The target is a PqqD family protein from Micromonospora, or possibly a single domain of it. The site lies where strands and loops meet part of a helix, and it mixes hydrophobic side chains, charged ones and exposed backbone. The binder is a nanobody of 126 residues.

Target sequence: MTRRVDVTSAVPSVRLDARLRRVGGELIVAGPDHEKAHGREPLTLSYTAEVIFRGIDGSRSLDRISDLVAADFEIPAEEIVDDVVELIDELVHAGVVEYLS

Starting nanobody: QVQLVESGGGLVQAGGSLRLSCAASGRTDGLLRMGWFRQAQGKEREFVATIVWSSGITYYTNSVKGRFTISRDDATNTVYLQMNSLKPEDTAIYYCAALALLRNERTGELEPYKYWGQGTQVTVSS

In silico complex, binder last:
Amino acid sequence: MTRRVDVTSAVPSVRLDARLRRVGGELIVAGPDHEKAHGREPLTLSYTAEVIFRGIDGSRSLDRISDLVAADFEIPAEEIVDDVVELIDELVHAGVVEYLS
Amino acid sequence: QVQLVESGGGLVQAGGSLRLSCAASGRTDGLLRMGWFRQAQGKEREFVATIVWSSGITYYTNSVKGRFTISRDDATNTVYLQMNSLKPEDTAIYYCAALALLRNERTGELEPYKYWGQGTQVTVSS
């Protein structure tokens, strides 16, 4: 019997010192200019990535973000959850997002 | 639009305390985080403290941990920075900042926005 692990209960939040720009209709995100965070290139978010990003409000778990995105696209959450986890991990690596506690 | 109104800065002796306030008004239903940055003369603006609006979780830069406390009043969309045990190196212009997810009037799309207050001077004399 496999019980659900807490990794999908993690709550991401967009960092206040993240840099966010809209250029030509696309949202571009980057971590702060600090030497450590600056070592990563800015990310240009696709339409789907931007929908996921808008779900990050500092209160929703990865599961809740997946439910919202899935509802928005009218698909089962199982079809989008891996994309949500992958994007959020990439945003954490880039210094844009951090997991709370 | 979100407007940020700061208050509470001033001159204080080392070891003293000040409390900064920042009230957010306008389209505040999309607030994600509020917080404080500071900029000393000749230095880059640096992060000081933030509060995650929905959960109340707080983060601080290392140099202020244990001395500064950020808090919020959800009903008035106001964030506070209680600054205790002030040191001369805390002298700076303190800026309130907010990150919000708001619907763009031209496109109809939800977009993240960052807003800044005008800044309030804190001067700590030795």

Numbering runs sequentially along each chain and follows no antibody scheme. All structures and effects described here are computed, and none is measured. Each candidate is made from, and compared with, the best design so far, called the parent.

## Candidate 1: position 55

What happens with tryptophan in place of Ser55, in the nanobody's CDR2?

Prediction: The candidate is a poorer predicted binder, and the parent stays. Ser55 only grazes the target's Gly58 and Leu100, and with tryptophan the complex cannot be placed reliably. A position so near the target may lack room for a large ring.

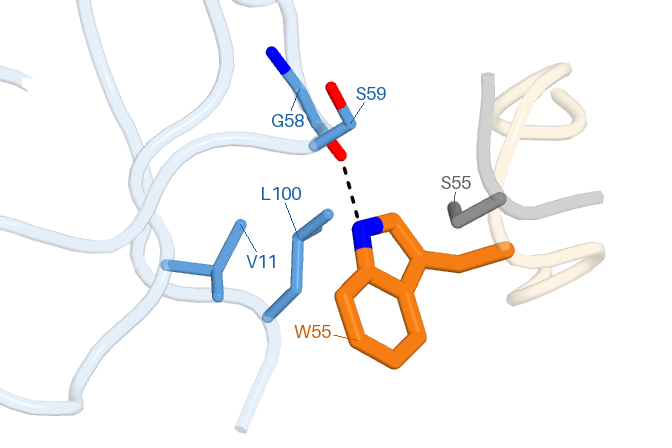
Tryptophan in place of Ser55 near the target's Gly58, Ser59 and Leu100, with the old side chain gray, the new one orange and target residues blue. Here and below, any dashes link polar atoms that lie close in one sampled model; some don't hold up in repeat predictions, and the text doesn't count them.

## Candidate 2: position 32

What does threonine do in place of Leu32, in CDR1?

Prediction: Predicted affinity increases greatly, and this becomes the parent. Both residues rest against the target's Asp57, but a small polar side chain plausibly suits that charged neighbour better. The binder's Arg33 also gains contact with the target's Arg15, and its Phe47 with Asp17, so the whole interface may settle more closely.

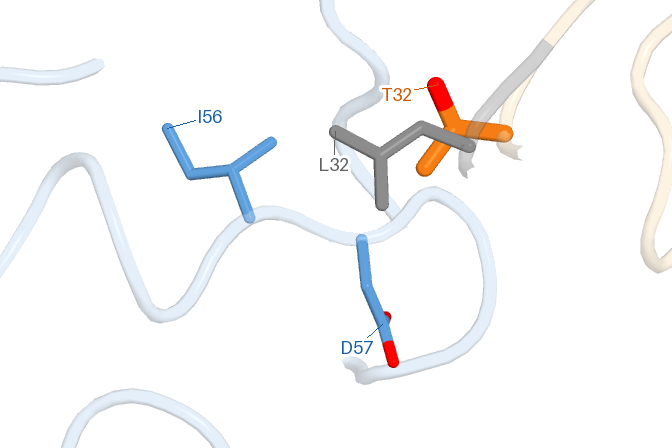
Threonine in place of Leu32, beside the target's Ile56 and Asp57.

## Candidate 3: positions 97 and 104

How does CDR3 respond to serine in place of Ala97 and aspartate in place of Asn104?

Prediction: The pair is predicted to be advantageous, and both swaps are carried forward. Serine lies against the target's Leu16 as alanine does, while neither residue at 104 touches the target consistently. The binder's Leu110 gains packing against the target's Arg54. These contacts do not reveal which swap helps.

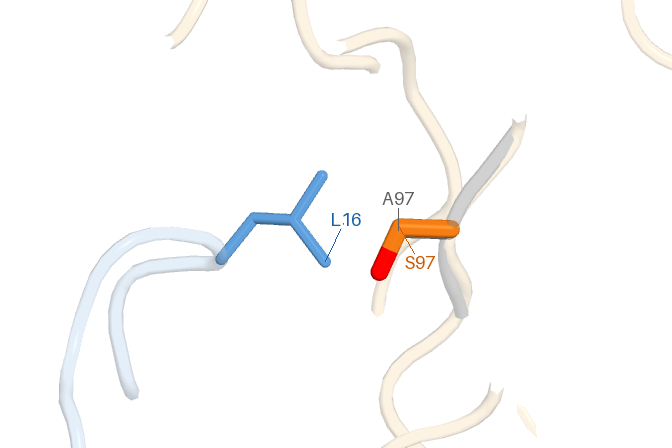
Serine in place of Ala97, beside the target's Leu16.

## Candidate 4: positions 54 and 97

What about asparagine in place of Ser54 in CDR2, with isoleucine in place of Ser97 in CDR3?

Prediction: The predicted effect is strongly negative, and the parent stands. Ser54 hydrogen-bonds to the backbone of the target's Gly58, and Ser97 sits against its Leu16. The candidate has no dependable pose. Both replacements are larger, so either could crowd a close fit.

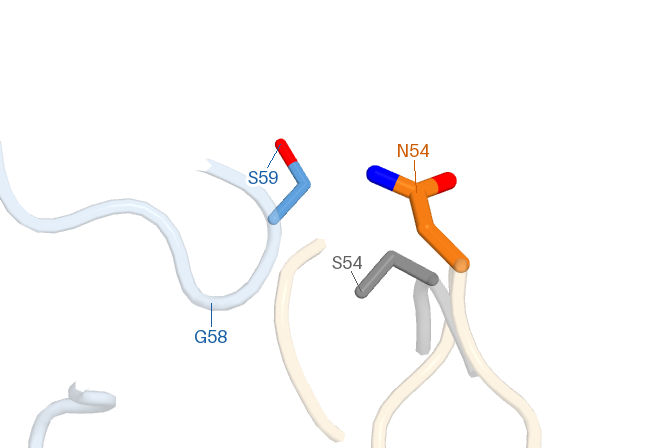
Asparagine in place of Ser54, near the target's Gly58 and Ser59.

## Candidate 5: position 57

Suppose alanine goes in place of Ile57, in CDR2. What follows?

Prediction: Predicted affinity decreases sharply, and isoleucine is kept. In the parent it just brushes the target's Leu100 and Ser101, while alanine makes no consistent contact. So faint a touch hardly explains the loss. Isoleucine may also help shape the loop.

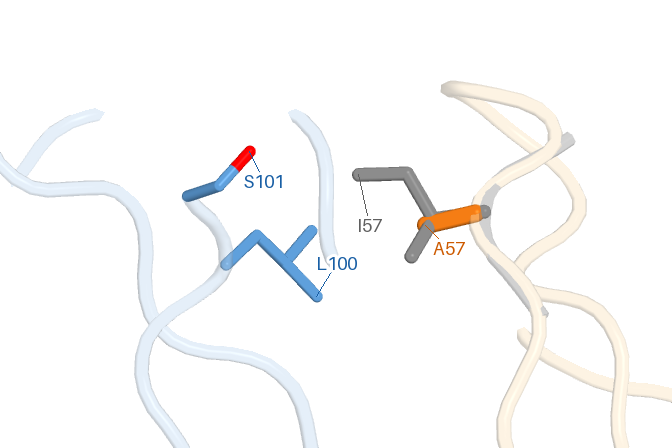
Alanine in place of Ile57, near the target's Leu100 and Ser101.

## Candidate 6: position 33

What is the effect of leucine in place of Arg33, in CDR1?

Prediction: The swap is predicted to be severely damaging and is dropped. Arg33 forms a salt bridge with the target's Glu98, hydrogen-bonds to Ser13 and the Val14 backbone, and lies along Val14, Arg15 and Leu16. Leucine has neither the charge nor the hydrogen-bond donors, which probably explains why no reliable pose emerges.

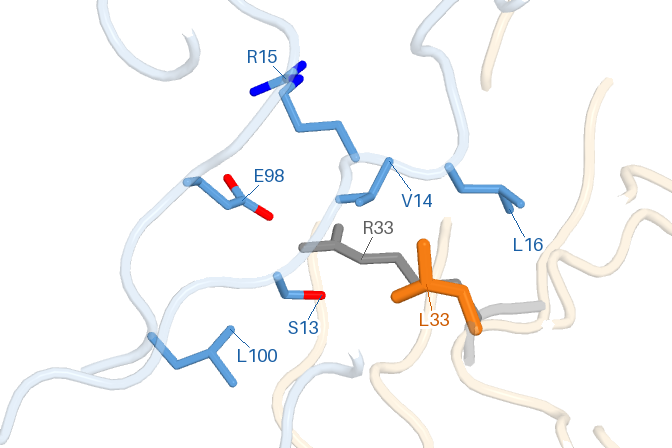
Leucine in place of Arg33, facing the target's Ser13 to Leu16, Glu98 and Leu100.

## Candidate 7: positions 33 and 97

And with glutamine in place of Arg33, plus isoleucine in place of Ser97?

Prediction: This is a much poorer predicted binder, so the parent remains. Its placement on the target is uncertain. Glutamine can donate hydrogen bonds, but it is shorter than arginine and cannot form the salt bridge with the target's Glu98. Isoleucine adds bulk beside the target's Leu16, so either swap may contribute.

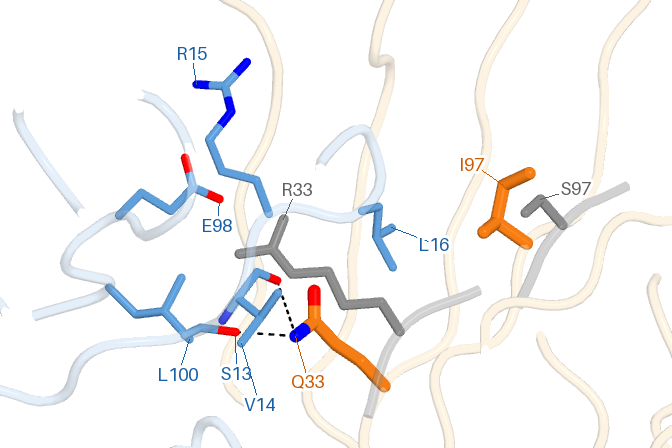
Glutamine in place of Arg33 and isoleucine in place of Ser97, with the target's Ser13 to Leu16, Glu98 and Leu100.

## Candidate 8: positions 101 and 112

What comes of valine in place of Leu101 and aspartate in place of Pro112, both in CDR3?

Prediction: Predicted affinity decreases steeply, and neither swap is kept. Leu101 touches the target's Asp57, while Pro112 nestles against its Leu20, Leu27 and Phe53. The candidate finds no convincing pose. Burying a charge in that hydrophobic patch is a likely cost, though valine's share is unknown.

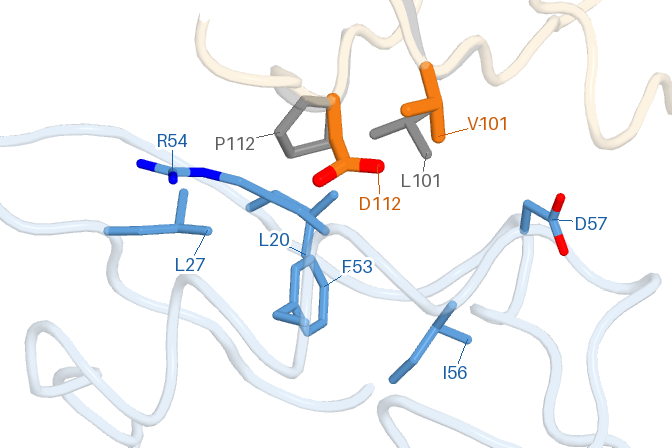
Aspartate in place of Pro112 and valine in place of Leu101, laid onto the parent's pose near the target's Leu20, Leu27, Phe53 and Asp57.

## Candidate 9: positions 33 and 59

How does the design fare with tryptophan in place of Arg33 and lysine in place of Tyr59, in CDR2?

Prediction: The predicted effect is heavily negative, leaving the parent unchanged. Tyr59 normally lies against the target's Glu98 and Leu100, and the candidate's pose is unresolved. Lysine could in principle pair with Glu98, but it evidently does not make up for replacing both the arginine and the tyrosine.

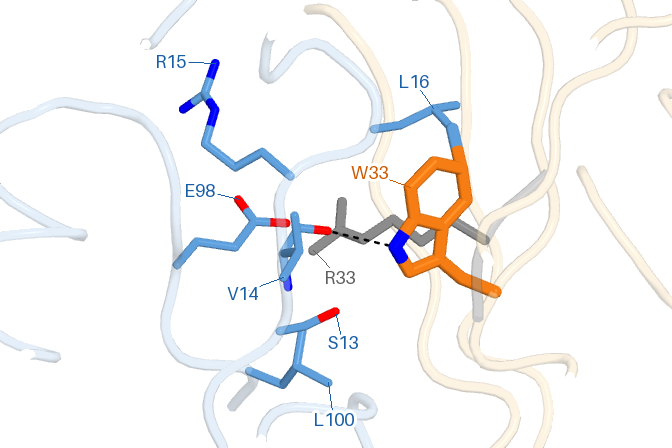
Tryptophan in place of Arg33, facing the target's Ser13 to Leu16, Glu98 and Leu100.

## Candidate 10: positions 34 and 114

What if leucine goes in place of Met34 in CDR1, and phenylalanine in place of Lys114 in CDR3?

Prediction: Together they are predicted to be very damaging, and both are discarded. Met34 only skims the target's Leu16, whereas Lys114 hydrogen-bonds to the backbone of Leu16 and Ala18. No trustworthy pose results. Phenylalanine's ring cannot supply those bonds, making it the likelier cause, though it is not tested alone.

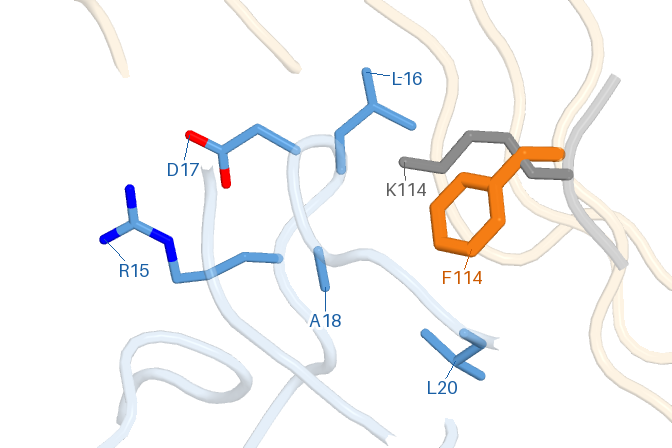
Phenylalanine in place of Lys114, beside the target's Arg15 to Ala18 and Leu20.

## Candidate 11: positions 97 and 105

What happens in CDR3 with alanine back in place of Ser97, and leucine in place of Glu105?

Prediction: The result is a far poorer predicted binder, and the parent holds. Alanine still meets the target's Leu16, and neither residue at 105 has a lasting target contact. The contacts leave this loss unexplained.

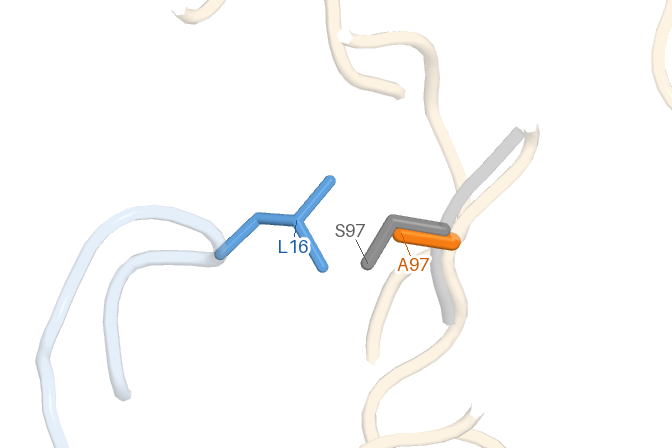
Alanine in place of Ser97, beside the target's Leu16.

## Candidate 12: positions 110 and 112

What do proline in place of Leu110 and tyrosine in place of Pro112 do to CDR3?

Prediction: Predicted affinity increases, and this is the new parent. Pro110 keeps leucine's contact with the target's Arg54. Tyr112 retains the target's Leu20 and Phe53, trades Leu27 for Val14, and adds a hydrogen bond to the Ile56 backbone. Elsewhere, the binder's Leu99 gains Leu16, while Thr32 leaves Asp57 and Arg33 stops packing against Val14.

A ring tipped with a hydroxyl seems well suited to a hydrophobic patch edged by exposed backbone. Proline may also steady the loop, so the credit belongs to the pair.

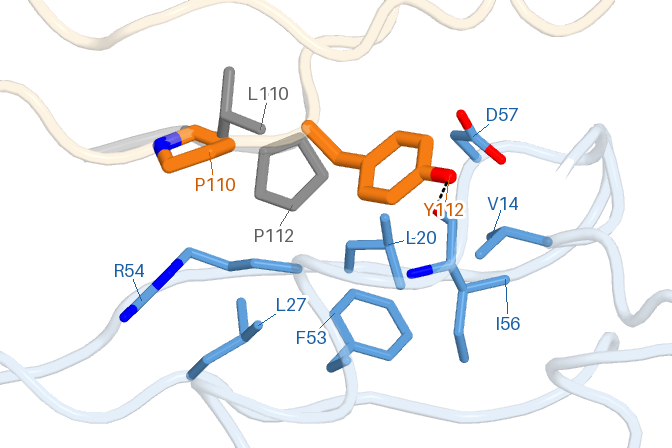
Tyrosine in place of Pro112 and proline in place of Leu110, among the target's Val14, Leu20, Leu27, Phe53, Arg54 and Ile56.

## Candidate 13: positions 59 and 112

What follows from leucine in place of Tyr59 and glycine in place of Tyr112?

Prediction: Predicted affinity decreases greatly, and both tyrosines stay. Leu59 loses the target's Leu100 and only grazes Glu98, while Gly112 has no stable contact. The salt bridges from the binder's Glu109 to Arg54 and from its Glu111 to Arg22 also vanish, suggesting that CDR3 shifts without its ring. New contacts from the binder's Thr32, Ile57 and Leu101 do not compensate.

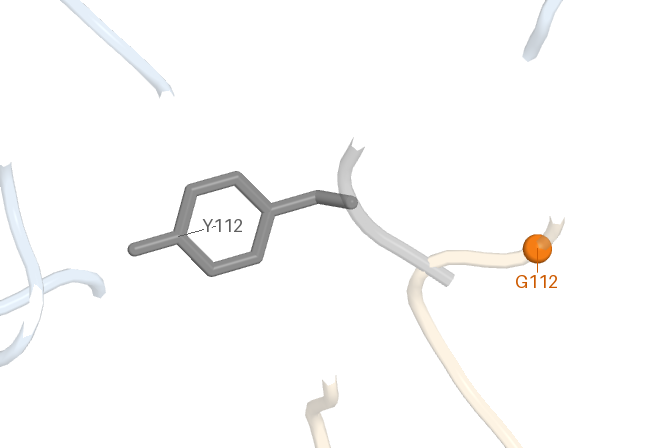
Glycine in place of Tyr112, with the parent laid onto the new pose and no target residue close enough to draw.

## Candidate 14: positions 54 and 97

How about glycine in place of Ser54, with tyrosine in place of Ser97?

Prediction: The predicted effect is strongly negative, and the parent is retained. The complex cannot be positioned with confidence. Glycine removes the hydroxyl available to bond with the target's Gly58, and tyrosine may be too large beside its Leu16. The two effects cannot be separated.

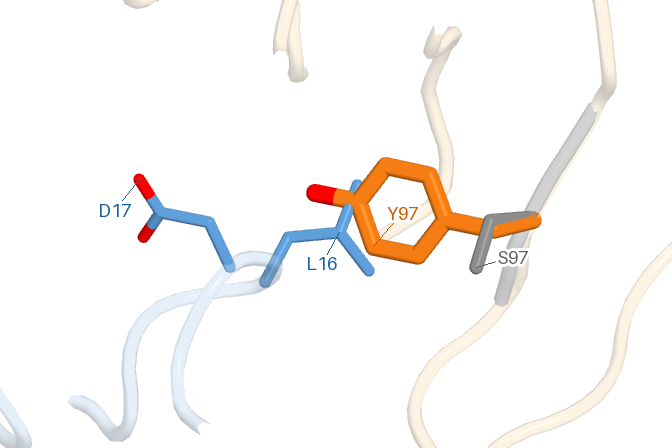
Tyrosine in place of Ser97, laid onto the parent's pose near the target's Leu16 and Asp17.

## Candidate 15: positions 33 and 97

What results from glycine in place of Arg33 and methionine in place of Ser97?

Prediction: This pair is predicted to be highly damaging and is set aside. Met97 still meets the target's Leu16, but Gly33 merely brushes it, and arginine's salt bridge and hydrogen bonds are gone. The binder's Phe37, Phe47 and Tyr59 lose contacts while Thr32 and Ile57 gain some, and its Glu111 nears the target's like-charged Glu50. Losing arginine probably loosens the interface, though methionine may contribute.

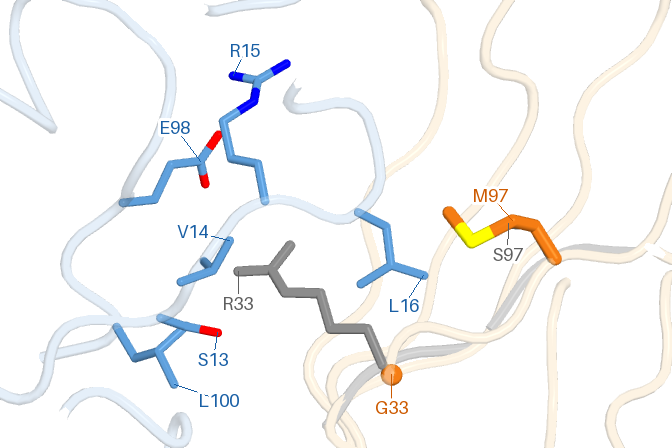
Glycine in place of Arg33 and methionine in place of Ser97, with the target's Ser13 to Leu16, Glu98 and Leu100.

## Candidate 16: positions 101 and 112

What changes with methionine in place of Leu101 and isoleucine in place of Tyr112?

Prediction: The candidate is a poorer predicted binder, so the parent stays. Ile112 keeps the packing against the target's Val14, Leu20 and Phe53 but loses the hydrogen bond to Ile56. Met101 touches the target's Arg54 instead of Asp57, and the binder's Glu111 approaches the target's Glu50. The missing bond, the repulsion or the methionine could each contribute.

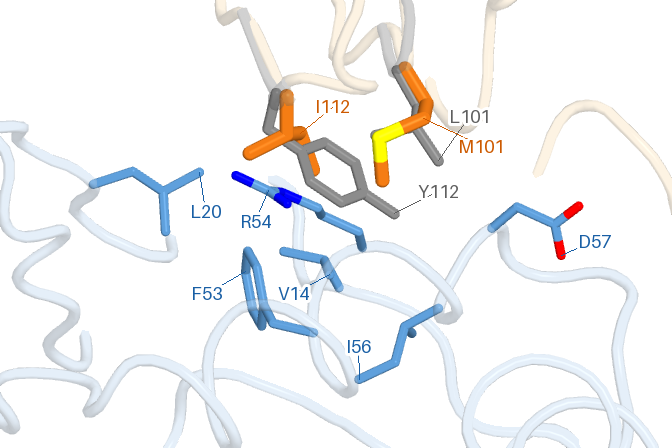
Isoleucine in place of Tyr112 and methionine in place of Leu101, near the target's Val14, Leu20, Phe53, Arg54, Ile56 and Asp57.

## What the target wants

The best design is candidate 12, which carries Thr32, Ser97, Asp104, Pro110 and Tyr112. Its predicted affinity is far above that of the start, and its interface is modelled with confidence.

Final sequence: QVQLVESGGGLVQAGGSLRLSCAASGRTDGLTRMGWFRQAQGKEREFVATIVWSSGITYYTNSVKGRFTISRDDATNTVYLQMNSLKPEDTAIYYCSALALLRDERTGEPEYYKYWGQGTQVTVSS

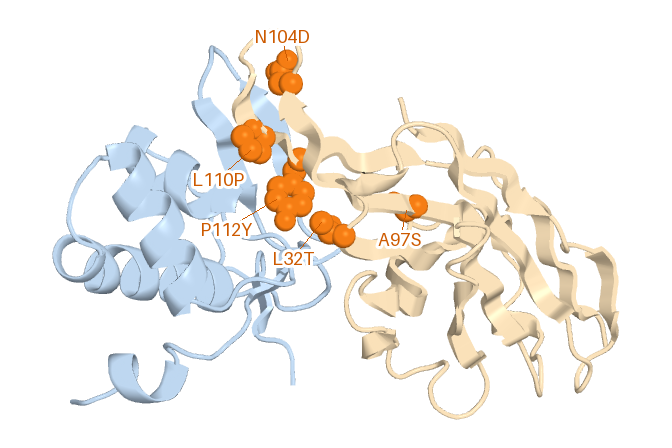
The final complex, with the target pale blue, the binder pale orange and the side chains that differ from the start as orange spheres.

The predictions favor arginine at binder position 33, bonding to the target's Ser13, Val14 and Glu98. At 112 they favor tyrosine, which covers the target's Val14, Leu20 and Phe53 and reaches the Ile56 backbone. Threonine is preferred to leucine at 32, and isoleucine to alanine at 57.

Other preferences rest on paired swaps or on contacts alone. The binder's Ser54 and Lys114 hydrogen-bond to target backbone, Tyr59 covers the target's Glu98 and Leu100, and the acidic Glu109 and Glu111 pair with its Arg54 and Arg22. The target's Leu16 is enclosed by the binder's Phe37, Thr50, Leu99 and a small residue at 97.

The predictions argue against replacing Arg33 or putting tryptophan at 55. Less directly, they also warn against bulk at 97 and against aspartate or glycine at 112.